Reading the interface between a minibinder and a DUF72 protein

The target, a DUF72 domain-containing protein or one domain of it: MLHVGTCGFPVARKKYSQEFKVVEIQKTFYTPIKEETAKRWRDDMPRDFEFTMKAPQTITHPTSSPTYRRYKGKNGDFGFFKNNEDVMSSWEQARKIGKILRAKIIIFQSPASFKEDKNNIKNIYNFFNSIERDFIFGWEPRGKWGEASIKKICSDLNLIHIVDPFKNKKLWGDFGYYRLHGIGGYKYIYSHSDLEFLIKIVKNGDYVMFNNTNMWEDAKKFKLLLSEKQLHNVHYQ

The starting design, an 83-residue minibinder: MDLDEFSTEELEEFLNLFIMFRILYNGGSKESLEEEYGVEVSEEIYEAFEKLFDELSEDELEEKHNEVYPIAVKILKILKERE

The two are predicted to dock like this:
């Protein structure tokens, strides 16, 4: 089964759950959320509805990142998977929220400034080896990382290599987790040919998560196209 | 209201404002808009929205988001037709 959804809710949660069975929560990246908020999100959705969750910027991004303007948590020495109490406390707080949501996949997006160097590699290994494997973990590296390093880190730590498939190839993982940020920007509307290309890439069990302005309609178009292709394939077998 | 009666420039401004609302609603900031999404707004407008977000409850913000984001999508489609 292919999982199709969006990054954040583009419409009311009830309307969304009638069309899709998965969403990626974005708010958890920017600032800590209350447990009661997470509980309300969980309670408002059907029992079989799936959450995925973006890991906090306090784990991946240093405080110099412009994403911190609206951060309302505790001060600390954050980012780059640093081996310290501030990063680990951030994870424990996020882990609690993920448990309330019954999230399956946690997405760790590192910034372009998280470069392929000895210290950063040491820290990503230390981080993932220190935490309980309560979730499936995915890593979306930004910036310049060698393919061999990505493959080794992901295979050693059992991390899904998360990509925008229009920018990068998936290099490792039992399934794909594809985040679609818009070709050339957030305002991009995916064409029929774009969606046909995406169909050629995706496999059973993959996640396709739209993160563009037109995400509600583009995700629905993709679902329809998949349905048409599945019906067509049945007739040939 | 008939969105087709607005100029392209007015619609582009409205689109950016409504996208800003969604990004702030999801926890982002002015810098997130500019660096991650390529959407520019003045600091004055951004600060007015930040004040609004401080005044409204989470339920009120959700209601407003669900009202305005579909309009942003409609504007985007009109702008693409005009290209």
């Amino acid at each position: 089964m292919l999982h199709v959804g969006t990054c954040g809710f583009p419409v009311a949660r009830k309307k969304y759950s009638q069309e899709f069975k998965v969403v990626e929560i974005q708010k958890t990246f920017y600032t800590p959320i209350k447990e009661e908020t997470a509980k309300r999100w969980r309670d408002d959705m059907p029992r079989d509805f799936e959450f995925t969750m973006k890991a906090p910027q306090t784990i991946t991004h240093p405080t110099s990142s412009p994403t911190y303007r609206r951060y309302k948590g505790k001060n600390g020495d954050f980012g780059f998977f640093k081996n310290n109490e501030d990063v680990m406390s951030s994870w424990e707080q996020a882990r609690k929220i993920g448990k309330i949501l019954r999230a399956k996949i946690i997405i760790f997006q590192s910034p372009a400034s998280f470069k392929e160097d000895k210290n950063n590699i040491k820290n990503i290994y230390n981080f993932f080896n220190s935490i309980e494997r309560d979730f499936i973990f995915g890593w979306e590296p930004r910036g310049k990382w060698g393919e061999a390093s990505i493959k080794k880190i992901c295979s050693d730590l059992n991390l899904i290599h998360i990509v925008d498939p229009f920018k990068n190839k998936k290099l490792w993982g039992d399934f794909g987790y594809y985040r679609l940020h818009g070709i050339g920007g957030y305002k991009y509307i995916y064409s029929h040919s774009d969606l046909e290309f995406l169909i050629k890439i995706v496999k059973n069990g993959d996640y396709v998560m739209f993160n563009n302005t037109n995400m509600w309609e583009d995700a629905k178009k993709f679902k329809l196209l998949l349905s048409e292709k599945q019906l067509h394939n049945v007739h040939y077998q | 209201m008939d969105l087709d009666e607005f100029s392209t420039e007015e619609l582009e401004e409205f689109l950016n404002l409504f996208i800003m609302f969604r990004i702030l609603y999801n926890g982002g900031s002015k810098e997130s808009l500019e660096e991650e999404y390529g959407v520019e707004v003045s600091e004055e407008i951004y600060e007015a929205f930040e004040k609004l977000f401080d005044e409204l409850s989470e339920d009120e913000l959700e209601e407003k988001h669900n009202e305005v984001y579909p309009i942003a999508v409609k504007i985007l489609k009109i702008l693409k037709e005009r290209e």

The binder starts out spanning several patches of the target. Its first helix meets the target's Tyr186 and Lys187 and the backbone of Cys7 and Phe9. Its middle section faces the target's Pro66, Arg69 and Arg70, while its fourth helix runs past Arg40, Arg13, Pro10 and Thr213. All structures and binding effects here are predictions from scoring modelled interfaces, not measurements. Each round mutates the baseline, meaning the best design so far, and is compared with it.

Round 1. What happens with isoleucine in place of Glu43, in the binder's third helix?

Result: Predicted affinity is much lower. Glu43 forms a salt bridge with the target's Arg69, whereas isoleucine finds no lasting partner. Other acidic binder residues pair with Arg69 and Arg70, but the binder's Leu24 and Gly28 lose their backbone hydrogen bonds to Arg70. The charge at 43 probably helps position this whole region. The baseline stays.

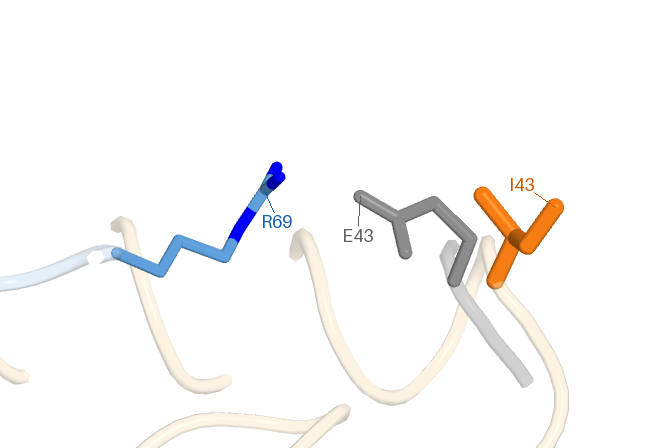
Isoleucine in place of Glu43 beside the target's Arg69, with the old side chain gray, the new one orange and target residues blue. The close-ups each come from a single predicted structure, whose polar contacts are dashed; some don't hold up in repeat predictions, and the text doesn't count them.

Round 2. How does the binder fare with glutamate in place of Gly28, in a loop, and aspartate in place of Leu76, in the fourth helix?

Result: The predicted loss is large, and the pair is dropped. In the baseline, Gly28 hydrogen-bonds through its backbone to the target's Arg70, and Leu76 rests against the target's Lys187, Ile189 and Thr213. The mutant cannot be placed reliably. Crowding the loop or putting charge into a nonpolar contact could each be responsible.

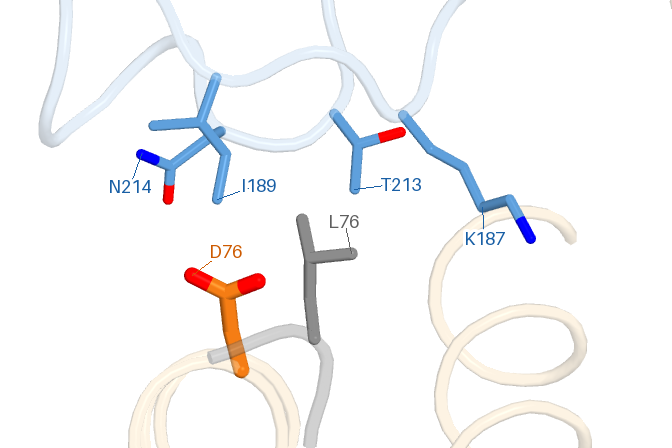
Aspartate in place of Leu76, with the target's Lys187, Ile189, Thr213 and Asn214.

Round 3. What about asparagine in place of Glu36, in the binder's second helix?

Result: It is inferior by the score, so Glu36 stays. The glutamate only grazes the target's Tyr30 and Thr67, while asparagine lies against the target's Tyr186. That added contact does not explain the loss, though removing negative charge near a basic surface might.

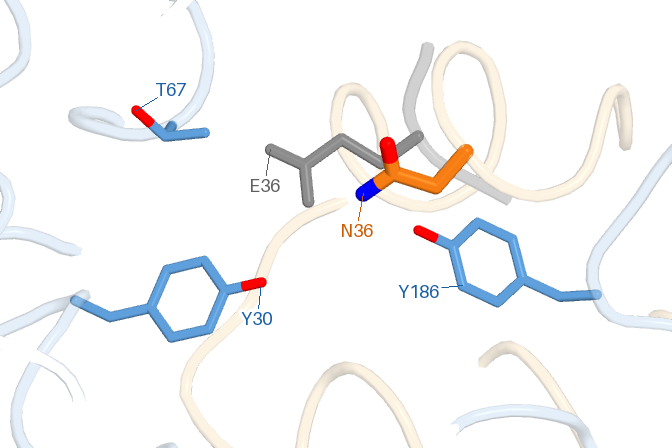
Asparagine in place of Glu36, with the target's Tyr30, Thr67 and Tyr186.

Round 4. What follows from valine in place of Glu31, in the second helix, with isoleucine in place of Leu76?

Result: Predicted affinity falls sharply, and neither mutation is kept. The model gives no dependable binding arrangement. Valine cannot reproduce Glu31's salt bridge to the target's Arg69 and may not reach Pro66. Isoleucine stays nonpolar but branches closer to the backbone, which may fit the target's Ile189 patch less well. The two effects cannot be separated.

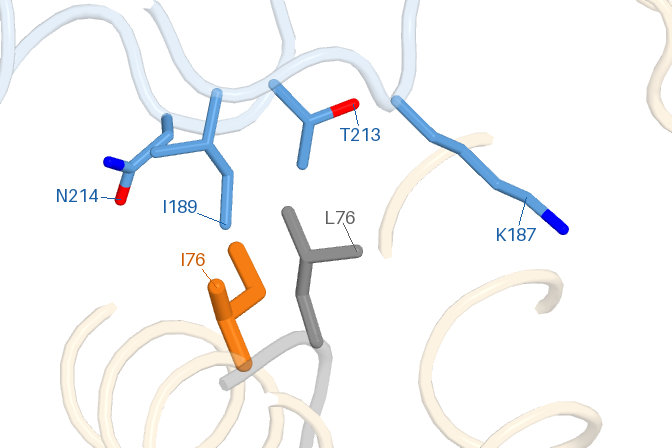
Isoleucine in place of Leu76, with the target's Lys187, Ile189, Thr213 and Asn214.

Round 5. How does threonine in place of Ile19, in the first helix, compare?

Result: It is far inferior by the score and is set aside. Isoleucine contacts the target's Tyr186 and Lys187; the smaller, more polar threonine keeps only Tyr186. The binder's Asn16 also loses its hydrogen bond to Lys187, and its Arg22 lets go of the target's backbone. Nonpolar bulk at 19 seems to seat the helix.

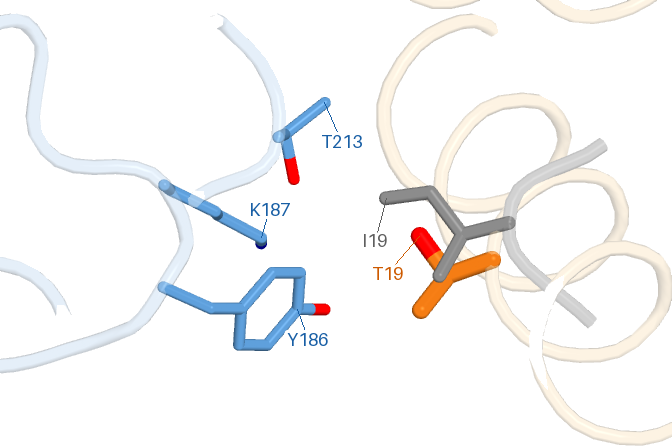
Threonine in place of Ile19, with the target's Tyr186, Lys187 and Thr213.

Round 6. What comes of lysine in place of Glu35, in the second helix, and leucine in place of Glu58, in the fourth?

Result: A large predicted loss leaves the baseline unchanged. Glu35 only brushes the target's Pro66, and lysine makes no stable contact. Leucine gives up Glu58's salt bridge with the target's Arg40 and hardly reaches Lys27. Contacts with the target's Arg70 thin out too. Both mutations make the binder less negative, which probably suits this arginine-rich site poorly.

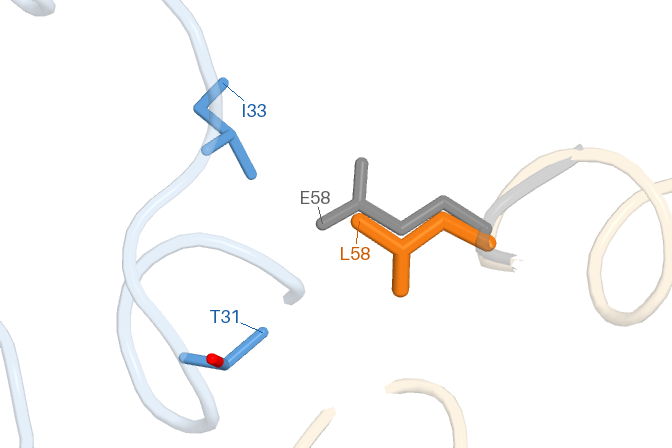
Leucine in place of Glu58, with the old binder laid onto the new pose and the target's Thr31 and Ile33 drawn.

Round 7. What is the effect of isoleucine in place of Tyr69 and asparagine in place of Val73, both in the binder's fourth helix?

Result: Predicted affinity is lower, and both are discarded. Tyr69 lies against the target's Pro10 and Thr213 and hydrogen-bonds to the Thr213 backbone; isoleucine just skims Pro10. Either residue at 73 makes only glancing contact with the target's Thr213 and Asn214. Losing the ring is the likelier cause, though it is not tested alone.

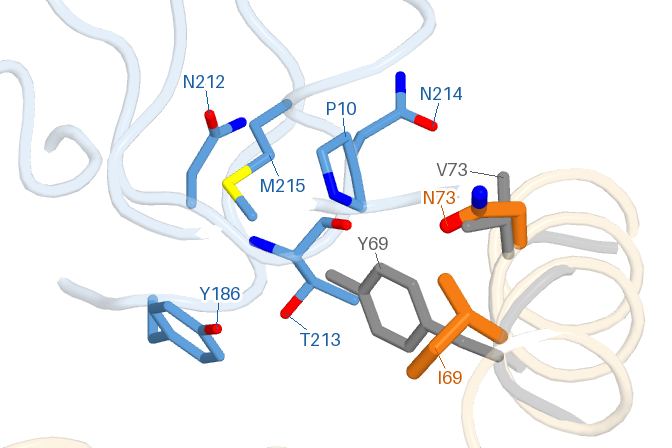
Isoleucine in place of Tyr69 and asparagine in place of Val73, with target residues including Pro10, Thr213 and Asn214.

Round 8. What does glutamate in place of Asn26, in the first helix, do?

Result: The predicted gain is large, and this design becomes the baseline. Asparagine hovers at the edge of the target's Gln26, Lys27 and Tyr30, while the longer glutamate settles against Gln26. The binder's Tyr25 now meets the target's Lys27, and its Ser32 meets Thr67. Extra reach and negative charge near Lys27 plausibly help, although Glu26 shows no salt bridge.

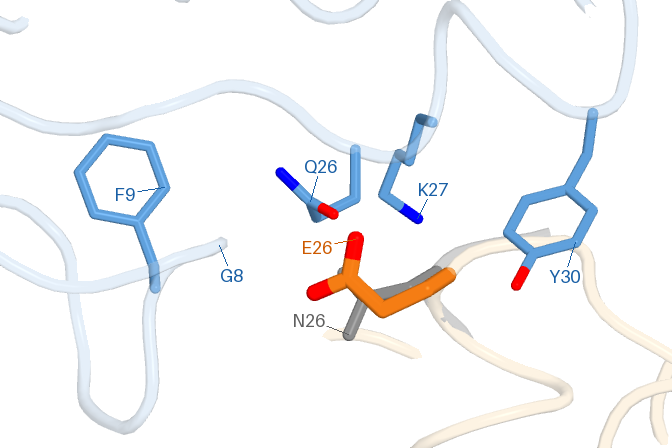
Glutamate in place of Asn26, with target residues including Gln26, Lys27 and Tyr30.

Round 9. How does leucine in place of Glu50, in the third helix, turn out?

Result: The mutant is inferior by the score, so Glu50 remains. Glutamate sits at the fringe of the target's Arg69 and Arg70, and leucine presses against Arg70. However, the binder's Glu26 and Ser32 lose their new contacts. An acid near these arginines may be worth more than closer nonpolar packing.

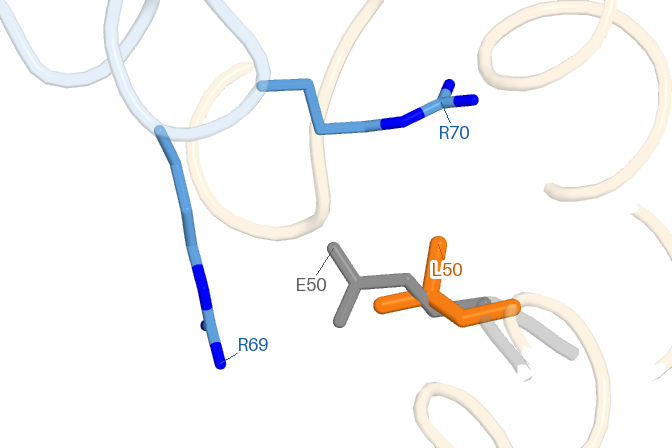
Leucine in place of Glu50, with the target's Arg69 and Arg70.

Round 10. What happens with valine in place of Arg22, in the first helix?

Result: Predicted affinity is essentially unchanged, and the baseline keeps Arg22. Arginine hydrogen-bonds to the target's Tyr186 and to the backbone of Cys7 and Phe9, and leans on Met215. Valine retains only a faint touch of Tyr186. The contacts do not explain this tolerance; perhaps the cost of burying arginine's charge offsets its bonds.

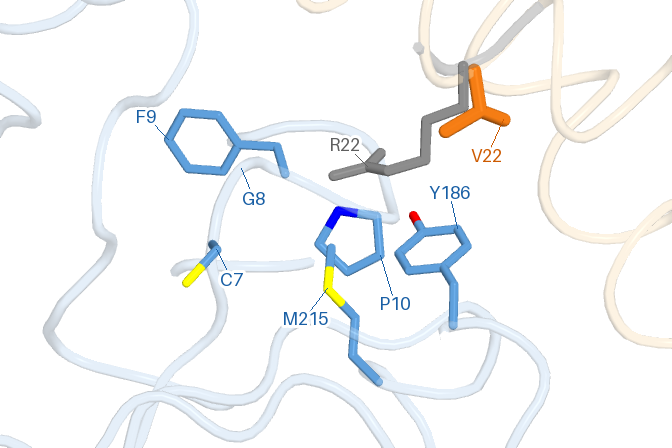
Valine in place of Arg22, with target residues including Cys7, Phe9, Tyr186 and Met215.

Round 11. What about tryptophan in place of Ile23, next along that helix?

Result: This is a predicted loss, and Ile23 stays. A marginal contact with the target's Tyr186 becomes an equally marginal one with Tyr30. Meanwhile the binder's Arg22 parts from the target's Tyr186 and Met215, and its Glu26 from Gln26. The bulky ring appears to disturb its neighbors without finding a pocket.

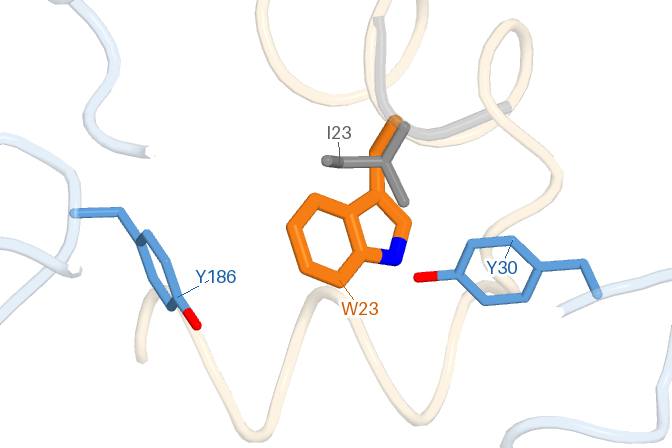
Tryptophan in place of Ile23, with the target's Tyr30 and Tyr186.

Round 12. How does the binder respond to histidine in place of Glu58?

Result: Predicted affinity is lower, so the mutation is dropped. Histidine rests against the target's Lys27, but the salt bridge to Arg40 is gone. Together with round 6, this suggests that position 58 needs its negative charge.

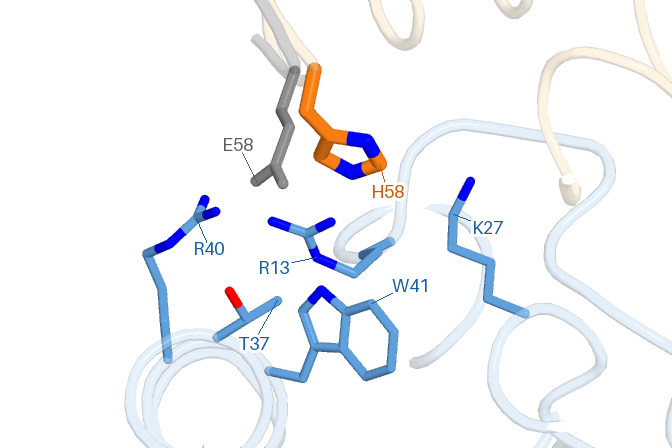
Histidine in place of Glu58, with target residues including Lys27, Thr37 and Arg40.

Round 13. What follows from valine in place of Ser32, in the second helix, and phenylalanine in place of Tyr69?

Result: The pair is superior by the score, and both join Glu26 in the baseline. Valine keeps serine's contact with the target's Thr67 and adds Tyr30. Phenylalanine still covers the target's Pro10 and Thr213, but gives up the contact with Trp216 and the backbone hydrogen bonds to Thr213, Met215 and Trp216 that tyrosine has by now. Nonpolar packing may outweigh those bonds, but neither mutation can be credited alone.

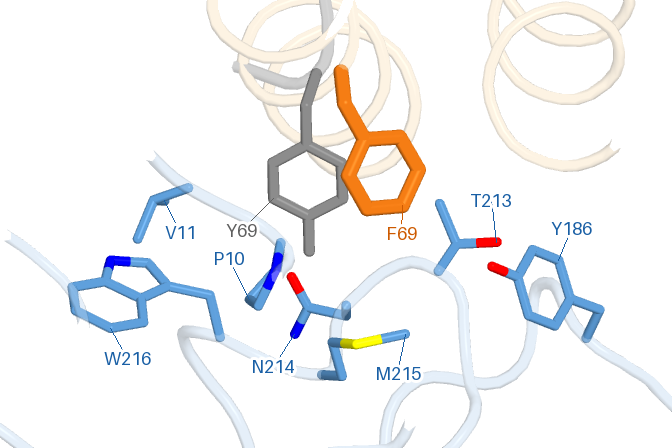
Phenylalanine in place of Tyr69, with target residues including Pro10, Thr213, Met215 and Trp216.

Round 14. What comes of leucine in place of Glu50, this time with phenylalanine in place of Asn66, in the fourth helix?

Result: Predicted affinity drops, and the baseline holds. Leucine again meets the target's Arg70. Asn66 contacts the target's Ala12, whereas phenylalanine spreads from Phe9 to Ala12, but the binder's His65 leaves Pro10 and its Ile19 leaves Tyr186. Since Leu50 already gives a predicted loss in round 9, the ring's own effect is uncertain.

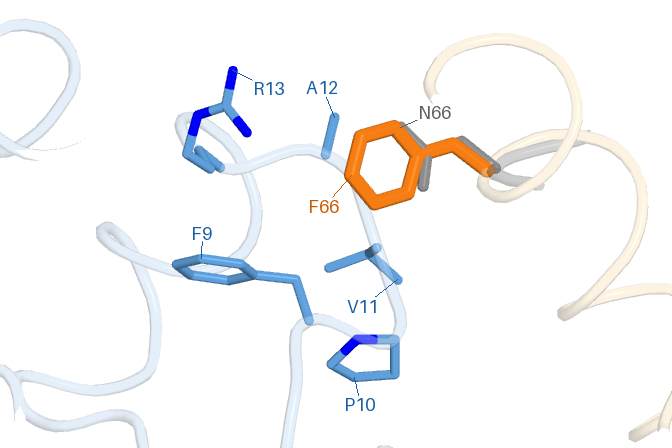
Phenylalanine in place of Asn66, with the target's Phe9, Pro10, Val11, Ala12 and Arg13.

Round 15. What is the effect of alanine in place of Gly28 and tyrosine in place of Phe69?

Result: The design is inferior by the score and is not carried forward. Alanine preserves the backbone bond to the target's Arg70 and reaches Tyr30, while the binder's Val32 loses Tyr30, possibly displaced. Tyrosine keeps the target's Pro10, adds Val11 and Trp216, and regains backbone hydrogen bonds to Thr213 and Trp216. Those bonds do not rescue the pair, and either mutation could cause the loss.

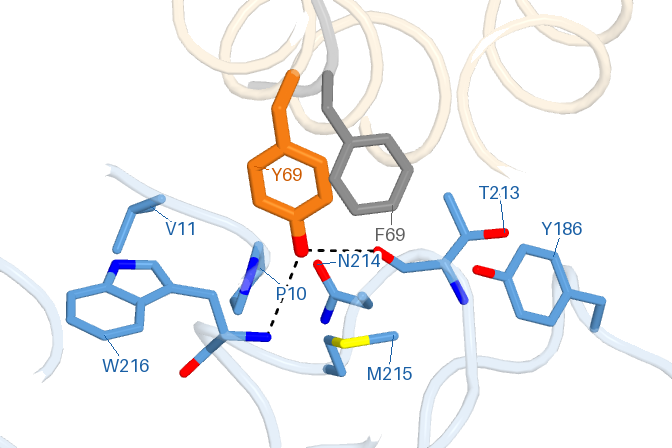
Tyrosine in place of Phe69, with target residues including Pro10, Val11, Thr213 and Trp216.

Round 16. How do lysine in place of Leu56, in a loop, and histidine in place of Lys77, in the fourth helix, compare?

Result: The score is about level, and the baseline stands. Neither residue at 56 engages the target. Lys77 lightly touches the target's Asn214 and Glu217, and histidine hydrogen-bonds to Asn214. Such a peripheral bond may be worth little more than a bond to water.

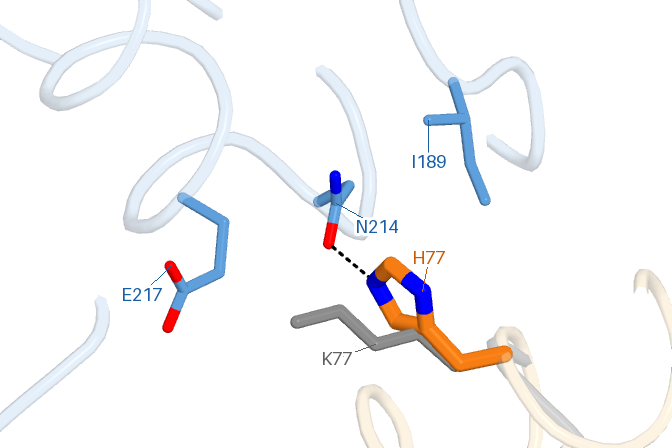
Histidine in place of Lys77, with the target's Ile189, Asn214 and Glu217.

Round 17. What happens with methionine in place of Arg22 and serine in place of Phe69?

Result: There is a predicted loss, and both are rejected. Methionine gives up arginine's contacts with the target's Cys7, Phe9 and Met215 and only grazes Thr213. Serine trades the ring's packing on the target's Pro10 and Thr213 for a hydrogen bond to the Pro10 backbone. Because valine is tolerated at 22, the missing ring is the likelier cause.

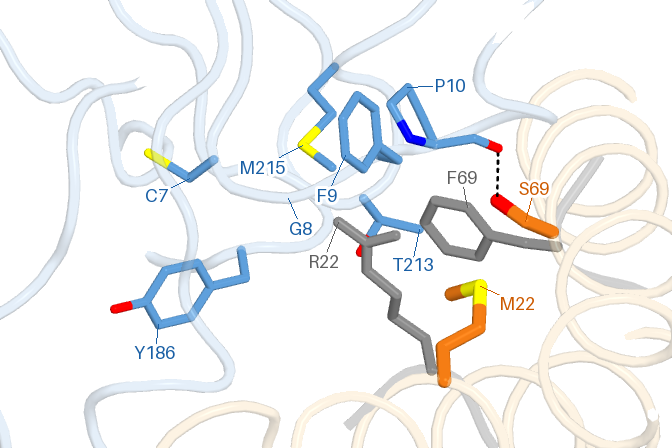
Methionine in place of Arg22 and serine in place of Phe69, with target residues including Cys7, Phe9, Pro10 and Thr213.

The best design comes from round 13 and carries Glu26, Val32 and Phe69. Its predicted affinity is far higher than the starting design's, and its interface is modelled with confidence.

Its sequence is: MDLDEFSTEELEEFLNLFIMFRILYEGGSKEVLEEEYGVEVSEEIYEAFEKLFDELSEDELEEKHNEVFPIAVKILKILKERE

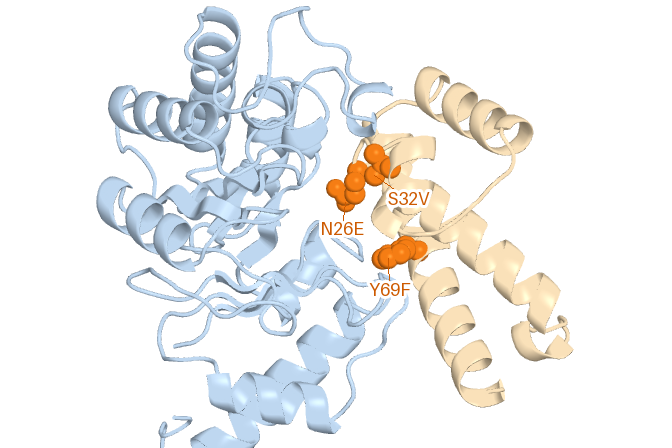
The whole final complex, with the target pale blue, the binder pale orange and the side chains that differ from the start as orange spheres.

The predictions favor a binder that meets this target's basic residues with acids: Glu43 and Glu31 at the target's Arg69, Glu58 at Arg40, and Glu50 near Arg70. Glutamate at binder position 26, against the target's Gln26, gives the clearest predicted gain from a single mutation.

They also favor well-fitted nonpolar side chains, chiefly Ile19 against the target's Tyr186 and Lys187. On evidence from paired mutations only, the binder does best with an aromatic ring at 69 over the target's Pro10 and Thr213, valine at 32 by Tyr30 and Thr67, leucine at 76 by Ile189, and glycine at 28 beside Arg70. Binder positions 22, 56 and 77 appear more forgiving.

The predictions argue against removing acids from the target-facing surface, putting a smaller polar residue at 19, losing the ring at 69 or adding tryptophan's bulk at 23. An extra contact is not enough to justify a mutation if it costs a useful charge or unsettles neighboring residues.